Mutations in a nanobody designed against a DUF370 protein

The target is a DUF370 domain-containing protein from Eubacteriales.

Target sequence: MNIYFYKIKIVWVIDLYLHLGGDEIVNIKDIVAIMDIEKTTLSPLTREFLKMAEEEGFIKTIIDGEIPKSFIVAYKNGMQVIYLSPLSVTTLYRRYKKLEMLRRQAIG

Starting nanobody, numbered sequentially along the chain: QVQLVESGGGLVQAGGSLRLSCAASGRTSSIFVMAWFRQAPGKEREFVAAVSVYGGTEYADSVKGRFTISRDNAKNTVFLQMNSLKPEDTAVYYCAAGKSIVLWDNPERYDYWGQGTQVTVSS

Backbone model:
Amino acid sequence: MNIYFYKIKIVWVIDLYLHLGGDEIVNIKDIVAIMDIEKTTLSPLTREFLKMAEEEGFIKTIIDGEIPKSFIVAYKNGMQVIYLSPLSVTTLYRRYKKLEMLRRQAIG
Amino acid sequence: QVQLVESGGGLVQAGGSLRLSCAASGRTSSIFVMAWFRQAPGKEREFVAAVSVYGGTEYADSVKGRFTISRDNAKNTVFLQMNSLKPEDTAVYYCAAGKSIVLWDNPERYDYWGQGTQVTVSS
């Protein structure tokens, strides 16, 4: 009597969403960068990047009336979106790492 | 709703100095940039200087080295220190405030405006 053990590699496509503040969520696979506004806008290159993004209509402010602390560069379906979040980079990155850890555990 | 009130304009001789102030009141929590524009008779409104809540500044080339924009630590008040004034600086100076984080030099990008204060520089 022969008993097979199949190692079936199950590839799970898991959509995990990072909460950016307010009611805004973004799929972690779409995130390119999470940046501190105050620190990075010390650079003229960052200021020019944000100017061009606003001219092109890519900027989305998450909460009117709150000073943004971070901006998140995302690409979805080849479309760029730049979210202005009241949450700090430290908070967003911590949440991002937790979601990435959960994704890896589900694969593992 | 934001109200902007300018003060500090006046008559000054060429080479002199003036300091303009602009106080913002109302729903100021969404104001990230404040700026000064000026308009001489028969001319379009032109950019002078801007400052953001993050501390960045921009200046028109014609005023660099002579004018300094700053924000009060108590926030919602912006100042324009104008030194080495020239007759061509004569204009009505307008305070503007914007919801964008970008230091725009285009007046169409600003959401709120003051009524202006006259600066006259005599030769």
């Amino acid at each position: 009597m022969n008993i097979y053990f199949y190692k079936i590699k199950i590839v799970w496509v898991i959509d995990l969403y990072l909460h950016l503040g307010g009611d805004e969520i973004v799929n972690i696979k779409d995130i390119v960068a999470i940046m501190d506004i105050e620190k990075t806008t010390l650079s003229p290159l960052t200021r020019e990047f944000l100017k061009m993004a606003e001219e092109e209509g890519f900027i989305k402010t998450i909460i009117d009336g709150e000073i943004p602390k971070s901006f998140i560069v995302a690409y979805k379906n080849g479309m760029q979106v730049i979210y202005l979040s009241p949450l700090s980079v430290t908070t967003l990155y911590r949440r991002y790492k937790k979601l990435e850890m959960l994704r890896r555990q589900a694969i593992g | 709703q934001v109200q902007l009130v300018e003060s500090g304009g006046g008559l000054v001789q060429a080479g002199g100095s003036l300091r303009l102030s602009c106080a913002a009141s109302g729903r100021t929590s969404s104001i990230f940039v404040m700026a000064w524009f000026r308009q001489a008779p028969g001319k379009e409104r032109e950019f002078v200087a801007a400052v953001s809540v993050y501390g960045g500044t921009e200046y028109a080339d014609s005023v660099k080295g002579r004018f300094t924009i700053s924000r009060d630590n108590a926030k919602n008040t912006v100042f324009l220190q104008m030194n080495s004034l020239k007759p061509e600086d004569t204009a009505v100076y307008y305070c503007a405030a914007g919801k964008s984080i970008v230091l725009w030099d285009n007046p169409e990008r600003y959401d709120y405006w003051g009524q202006g204060t006259q600066v006259t520089v005599s030769s």

All structures and effects described here are computed predictions, not measurements.

The first round changes Ser100 to Phe in the nanobody's CDR3, and the mutation is predicted to be strongly deleterious. The serine forms a hydrogen bond with the target's Glu54, whereas the phenylalanine variant has no reliable bound structure. Losing the hydroxyl and having to accommodate a large ring are both plausible causes. The starting design is retained.

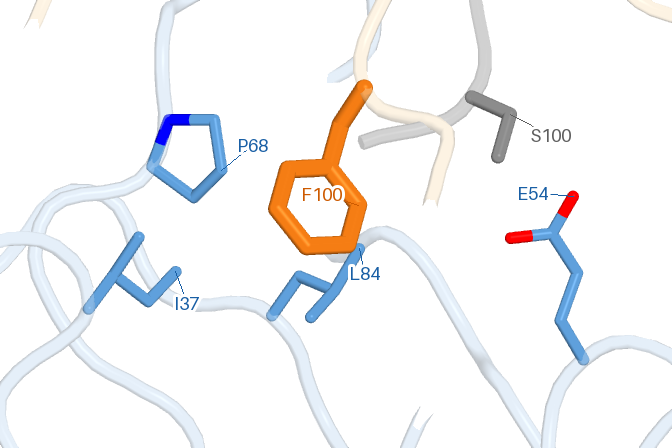
Ser100 to Phe near target Ile37, Glu54, Pro68 and Leu84, with the old side chain in gray, the new one in orange and target residues in blue. Throughout, dashed lines are the polar contacts of just the one model drawn; the discussion ignores those that don't recur across predictions.

Next, Ser30 to Lys in CDR1 is predicted to be neutral. The serine only grazes the target's Gly65, while the longer lysine lies against target Asp64 and forms a salt bridge with it. An ion pair on an exposed loop may repay little more than the cost of displacing water and ordering a flexible side chain. Ser30 stays.

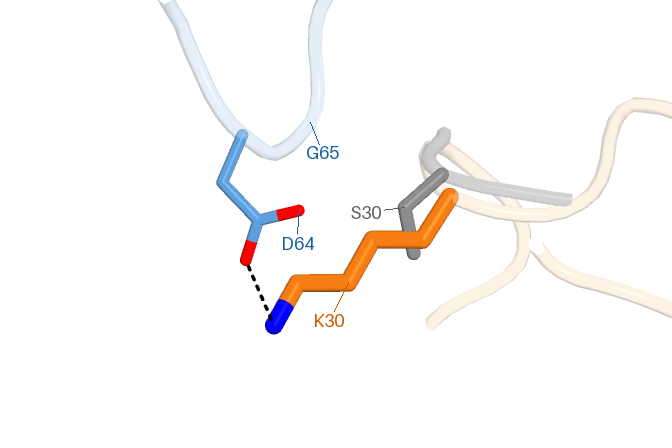
Ser30 to Lys, with target Asp64 and Gly65.

With Tyr54 to Phe in CDR2, the nanobody is far less likely to bind, by the model. The tyrosine rests against Ile37, Glu38 and Ile67 of the target and hydrogen bonds to the backbone of Pro68. Phenylalanine keeps the ring, yet the variant cannot be placed with confidence. Since only the hydroxyl is removed, its bond to the backbone appears important, and the tyrosine is kept.

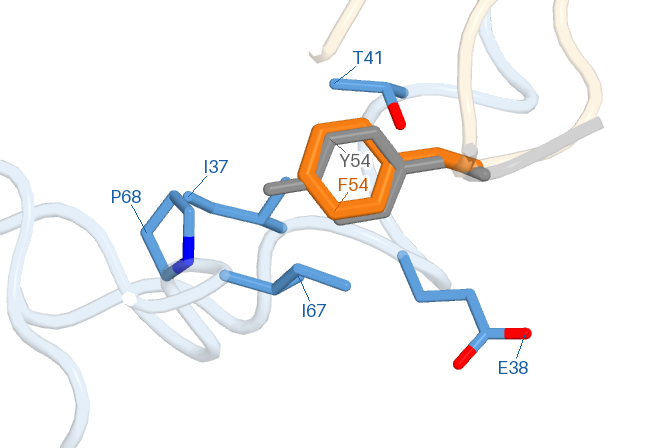
Tyr54 to Phe among target Ile37, Glu38, Thr41, Ile67 and Pro68.

Ser100 to Lys is predicted to be highly deleterious. Lysine could in principle replace the serine's hydrogen bond to target Glu54 with a salt bridge, but no dependable complex emerges. Together with the phenylalanine result, this suggests that the position needs a short polar group and that complementary charge cannot make up for excess length.

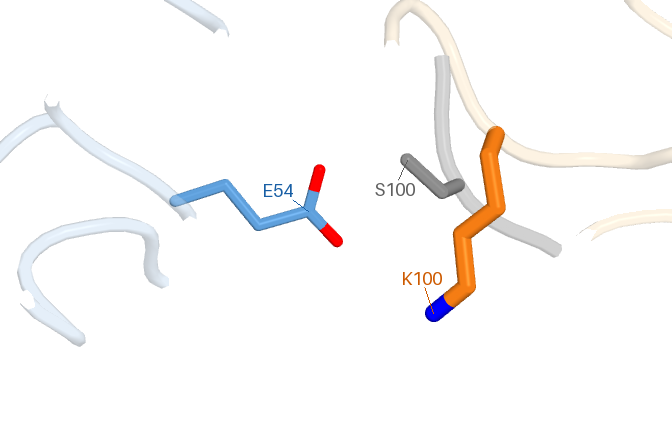
Ser100 to Lys, with target Glu54.

The fifth round combines Phe32 to His in CDR1 with Asn106 to Arg in CDR3, and the pair is predicted to be strongly beneficial. Phe32 lies against the target's Glu66, Ile67 and Pro68. Histidine preserves the packing on Ile67 and Pro68, and its nitrogen-containing ring adds a hydrogen bond to the Glu66 backbone. At position 106, where asparagine has no lasting contact, arginine forms a salt bridge with target Glu55. Either interaction could contribute, and this round cannot divide the credit. The double mutant becomes the best design so far.

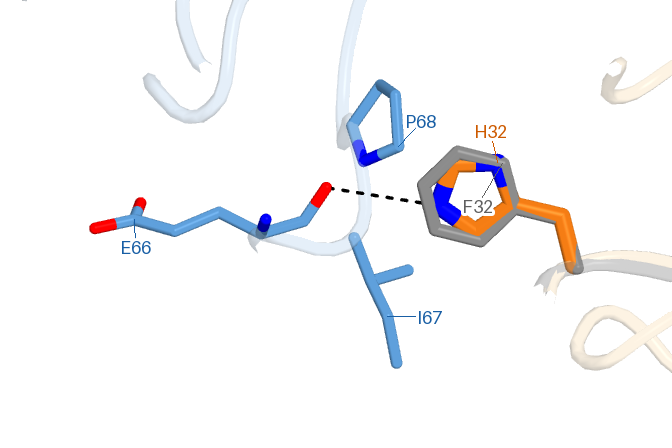
Phe32 to His, with target Glu66, Ile67 and Pro68.

In this new background, Tyr54 to Met makes binding much less likely, by the model. Methionine is hydrophobic and flexible, but it has neither the flat ring that meets target Ile37 and Ile67 nor a hydroxyl for the Pro68 backbone. The variant's placement is uncertain, which suggests that nonpolar bulk alone is insufficient here.

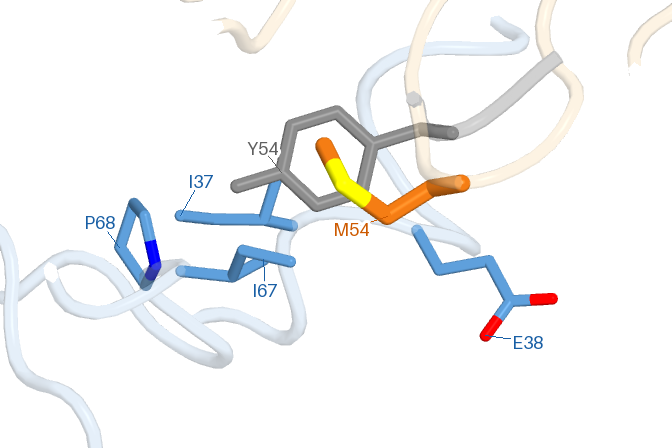
Tyr54 to Met, with target Ile37, Glu38, Ile67 and Pro68.

Ser30 to Asp is predicted to have a large deleterious effect. The serine has only a faint contact with target Gly65, yet the aspartate variant yields no trustworthy complex. Repulsion is a reasonable inference, because Gly65 is flanked by the acidic Asp64 and Glu66, and a positive lysine is tolerated at the same nanobody position.

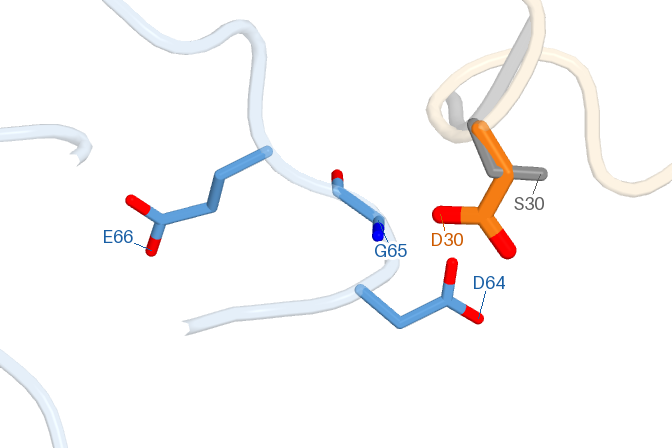
Ser30 to Asp, with the variant superimposed on the earlier design's pose, near target Asp64, Gly65 and Glu66.

The following round pairs Ser30 to Thr with Leu103 to Gln in CDR3, and the result is far less likely to bind, by the model. The original residues just brush the target, Ser30 at Gly65 and Leu103 at Arg47, and the double mutant has no well-defined binding position. Such slight contacts do not explain the loss, nor can it be assigned to either mutation. Both are discarded.

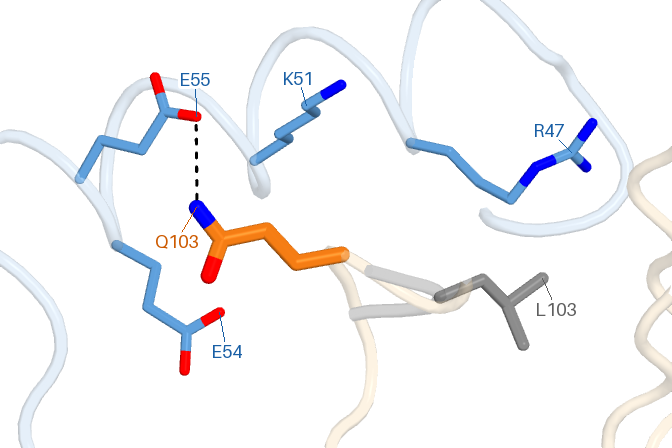
Leu103 to Gln, with target Arg47, Lys51, Glu54 and Glu55.

Tyr54 to Ala is predicted to be severely deleterious. A methyl group can neither cover the surface formed by target Ile37, Glu38 and Ile67 nor hydrogen bond to the Pro68 backbone. The model finds no convincing complex, as might be expected when removing the hydroxyl alone is already so costly.

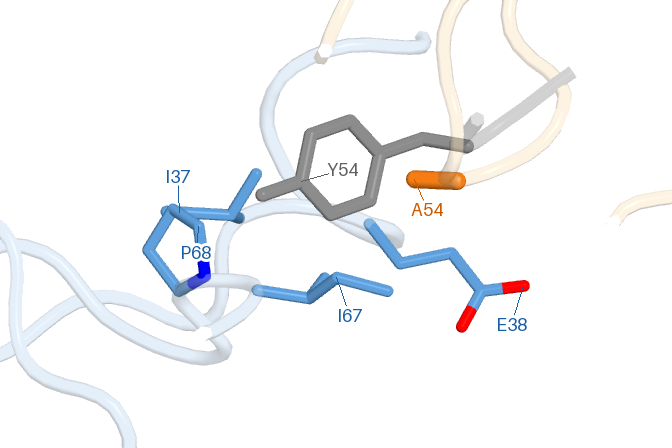
Tyr54 to Ala, with target Ile37, Glu38, Ile67 and Pro68.

Shortening Ile101 to Val in CDR3 leaves the nanobody much less likely to bind, by the model. In the best design so far, the isoleucine makes hydrophobic contact with the target's Ile37 and Leu84. Valine has the same branching with one carbon fewer, and its variant is not reliably docked. The shorter side chain may leave a gap against these residues.

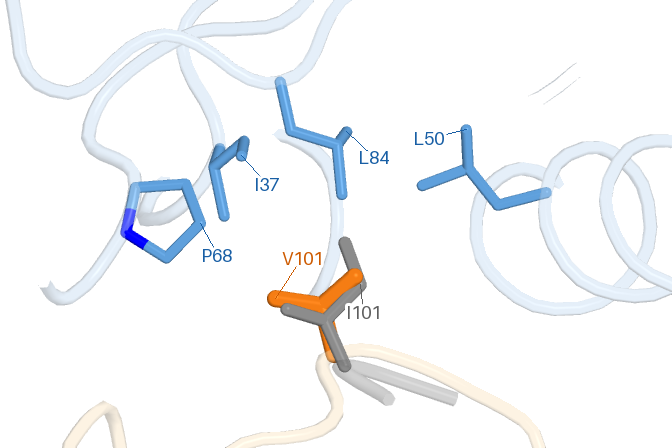
Ile101 to Val, with target Ile37, Leu50, Pro68 and Leu84.

Ile101 to Leu is also predicted to be strongly deleterious. Leucine matches isoleucine in size but branches one carbon farther from the backbone, and a confident fit against target Ile37 and Leu84 is again lost. The two substitutions together imply that this hydrophobic patch selects for shape as well as volume. Ile101 remains.

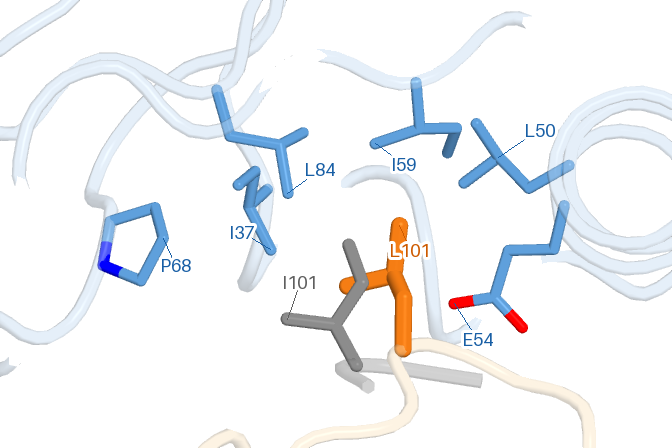
Ile101 to Leu among target Ile37, Leu50, Glu54, Ile59, Pro68 and Leu84.

Ser29 to Arg in CDR1 and Tyr54 to Ser, made together, are predicted to be highly deleterious. Before the change, Ser29 hydrogen bonds to the backbone of target Gly65 and Tyr54 to that of Pro68; afterward, the binding arrangement is unresolved. Serine at position 54 has a hydroxyl, but probably cannot reach as far as tyrosine and offers no ring for packing. Losing the tyrosine could account for the whole result, so the effect of Arg29 is unknown.

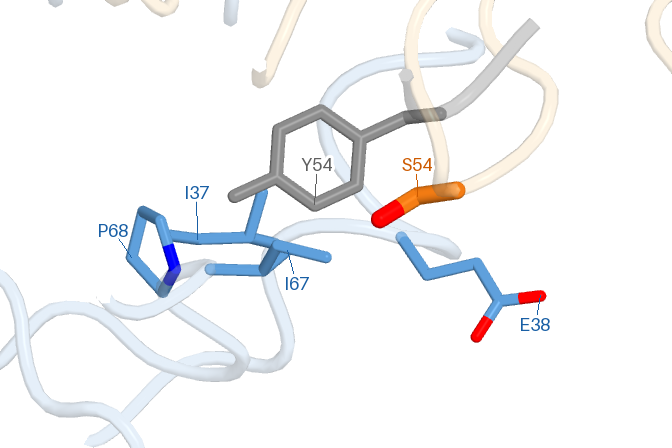
Tyr54 to Ser, with target Ile37, Glu38, Ile67 and Pro68.

After Tyr54 to Arg, binding is far less likely, by the model. Arginine can donate hydrogen bonds and might pair with target Glu38, but no credible complex is obtained. A flexible, charged side chain seems a poor substitute for a rigid ring that packs between Ile37 and Ile67 while holding a hydroxyl toward the Pro68 backbone.

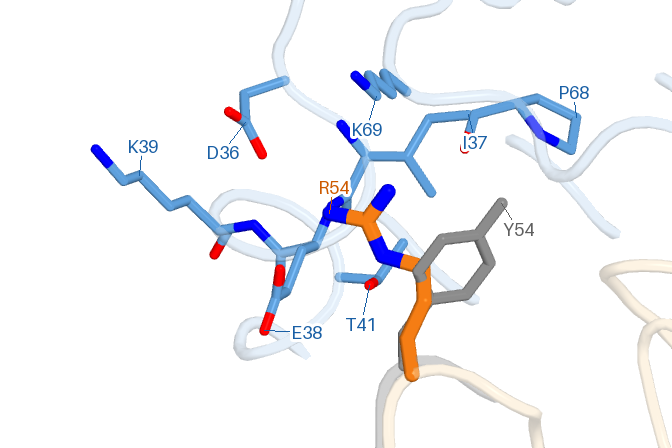
Tyr54 to Arg, with the variant superimposed on the earlier design's pose, near target Ile37, Glu38, Thr41 and Pro68.

Asp105 to Thr in CDR3 is predicted to be neutral. The aspartate makes marginal contact with target Lys51, and the threonine has no persistent partner. A salt bridge between nanobody Glu58 and target Arg47 also disappears, so neither interaction seems to contribute much. The mutation is not carried forward.

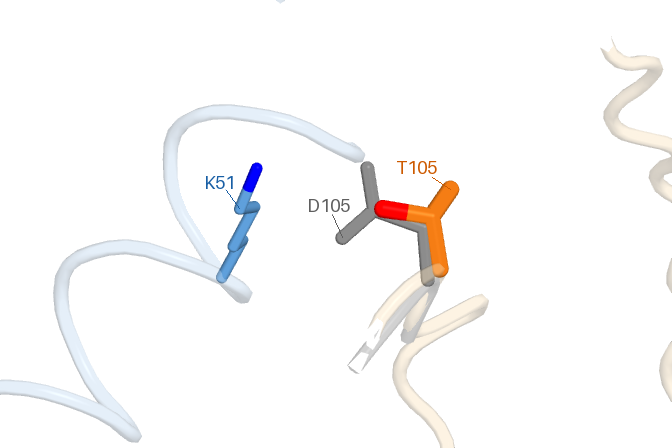
Asp105 to Thr, with target Lys51.

Changing Gly56 to Asn in CDR2 is predicted to be beneficial. Glycine has no side chain and no consistent target contact, whereas the asparagine amide hydrogen bonds to target Thr41. Other contacts shift as well. Nanobody Glu58 exchanges its salt bridge with Arg47 for one with Lys51, Ile101 meets target Leu50, and the Leu103 backbone hydrogen bonds to Lys51. Meanwhile, His32 loses its packing on target Ile67, and Val102 its packing on Glu54. The new bond to Thr41 is the most direct explanation, although the rearrangement may contribute. This variant is now the best design so far.

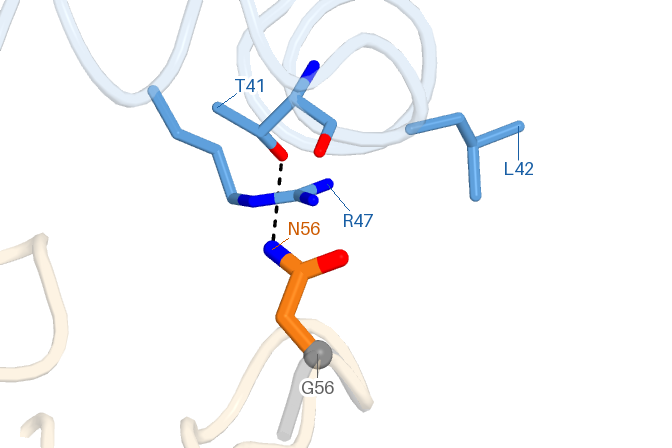
Gly56 to Asn, with target Thr41, Leu42 and Arg47.

With Ser52 to Asn, also in CDR2, the nanobody is more likely to bind, by the model. Neither residue holds a contact with the target, so the effect is presumably indirect, perhaps through the conformation of the loop. His32 regains its packing on target Ile67 and hydrogen bonds to the Glu66 backbone, while Ile101 packs against Ile37. The salt bridge from Glu58 to target Lys51 is lost, as are the contacts of Ile101 and Val102 with Leu50. Asn52 is incorporated into the best design so far.

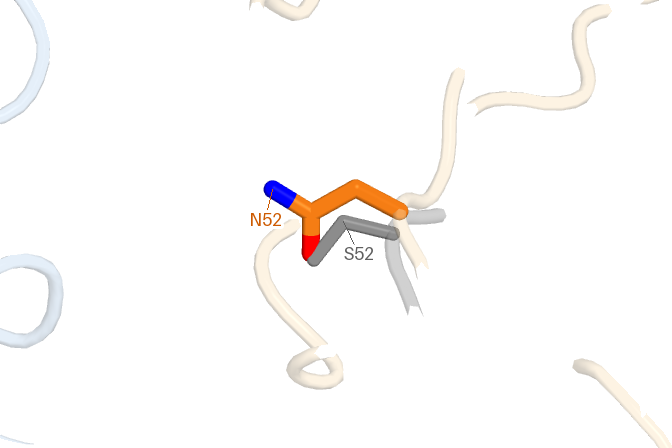
Ser52 to Asn, with no target residue close enough to be drawn.

Tyr54 to Leu is predicted to be deleterious. Leucine retains contact with target Ile37 but gives up Glu38, Ile67 and the hydrogen bond to Pro68. Nanobody His32 also loses its hold on Glu66, Ile67 and Pro68, suggesting that the tyrosine helps seat both residues against this target loop. The penalty is smaller than for earlier replacements of Tyr54, but the background now includes Asn52 and Asn56, so leucine is not necessarily a better substitute. The tyrosine stays.

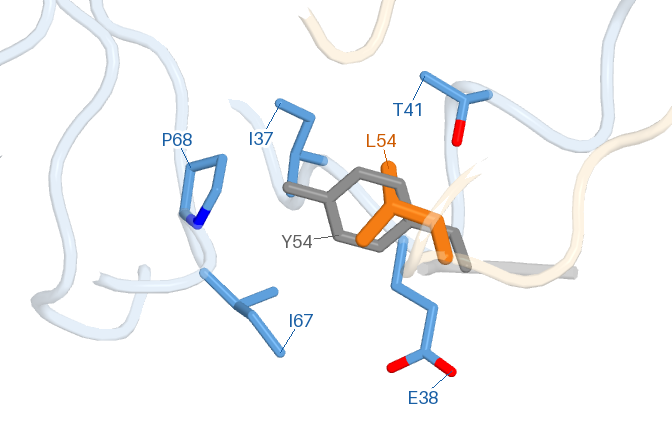
Tyr54 to Leu, with target Ile37, Glu38, Thr41, Ile67 and Pro68.

The model makes binding much less likely after Arg106 to Phe. The salt bridge with target Glu55 is removed, and the uncharged ring finds no stable contact in its place. This supports a real role for the arginine, although phenylalanine may carry a penalty of its own and the comparison does not establish how much His32 contributes. Arg106 is kept.

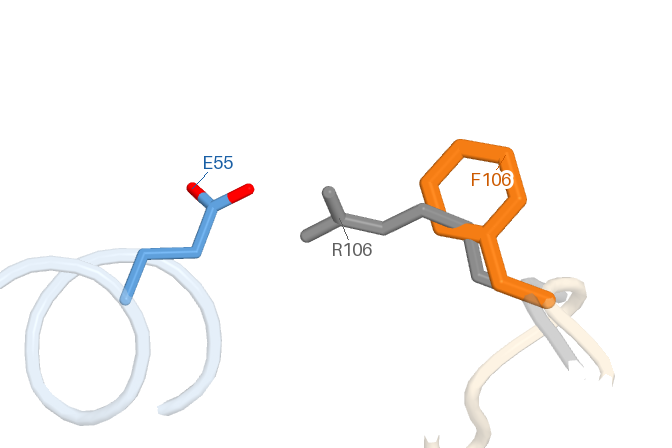
Arg106 to Phe, with target Glu55.

Glu58 to Asp in CDR2 is predicted to be neutral. The glutamate now only skims target Arg47, and the shorter aspartate has no regular contact. This fits the earlier rounds, in which salt bridges from Glu58 come and go without tracking the outcome. The mutation is not adopted.

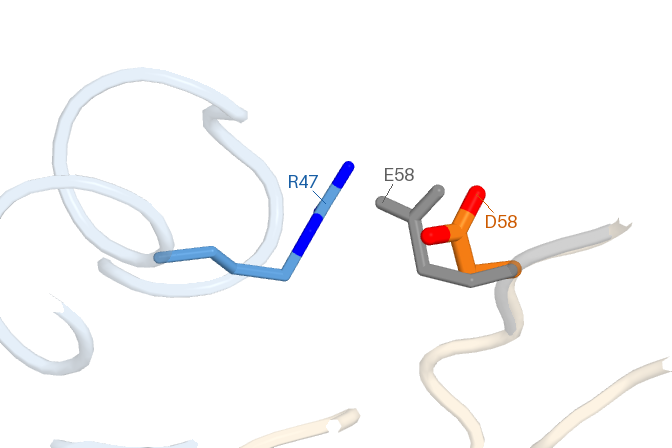
Glu58 to Asp, with target Arg47.

The best design overall carries Phe32 to His, Ser52 to Asn, Gly56 to Asn and Asn106 to Arg. By the model, it is far more likely to bind than the starting nanobody, and its interface is predicted with confidence.

Final sequence: QVQLVESGGGLVQAGGSLRLSCAASGRTSSIHVMAWFRQAPGKEREFVAAVNVYGNTEYADSVKGRFTISRDNAKNTVFLQMNSLKPEDTAVYYCAAGKSIVLWDRPERYDYWGQGTQVTVSS

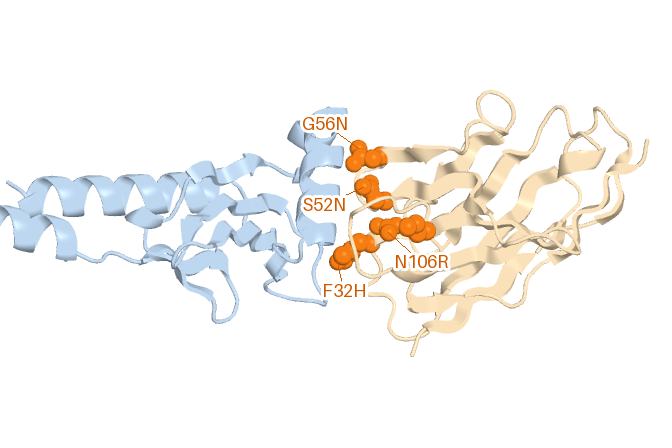
The final complex, with the target in pale blue, the nanobody in pale orange and the side chains that differ from the start as orange spheres.

The predictions favor a binder that fits the target's hydrophobic patch closely and makes well-placed polar contacts around it. Position 54 calls for tyrosine, with its ring against target Ile37, Glu38 and Ile67 and its hydroxyl available to the Pro68 backbone. Position 101 calls for isoleucine, which in the final design meets Ile37, Pro68 and Leu84. Nearby, nanobody His32 packs on the target loop and bonds to the Glu66 backbone, though its benefit is seen only together with Arg106. Asparagine is favored at position 56, where it hydrogen bonds to target Thr41, and at position 52, where it seems to act indirectly.

Along the target helix bearing Glu54 and Glu55, the predictions favor a small hydroxyl at binder position 100 and a positive side chain at 106. Nanobody Arg109 also pairs with Glu55, Val102 and Trp104 pack along the helix, and Trp104 hydrogen bonds to Glu54, but these three positions are untested. The changes to avoid are large side chains at 100, even conservative replacements at 54 and 101, a negative charge at 30 and an aromatic ring in place of Arg106. Peripheral charge contacts from positions 30, 58 and 105 offer little predicted gain.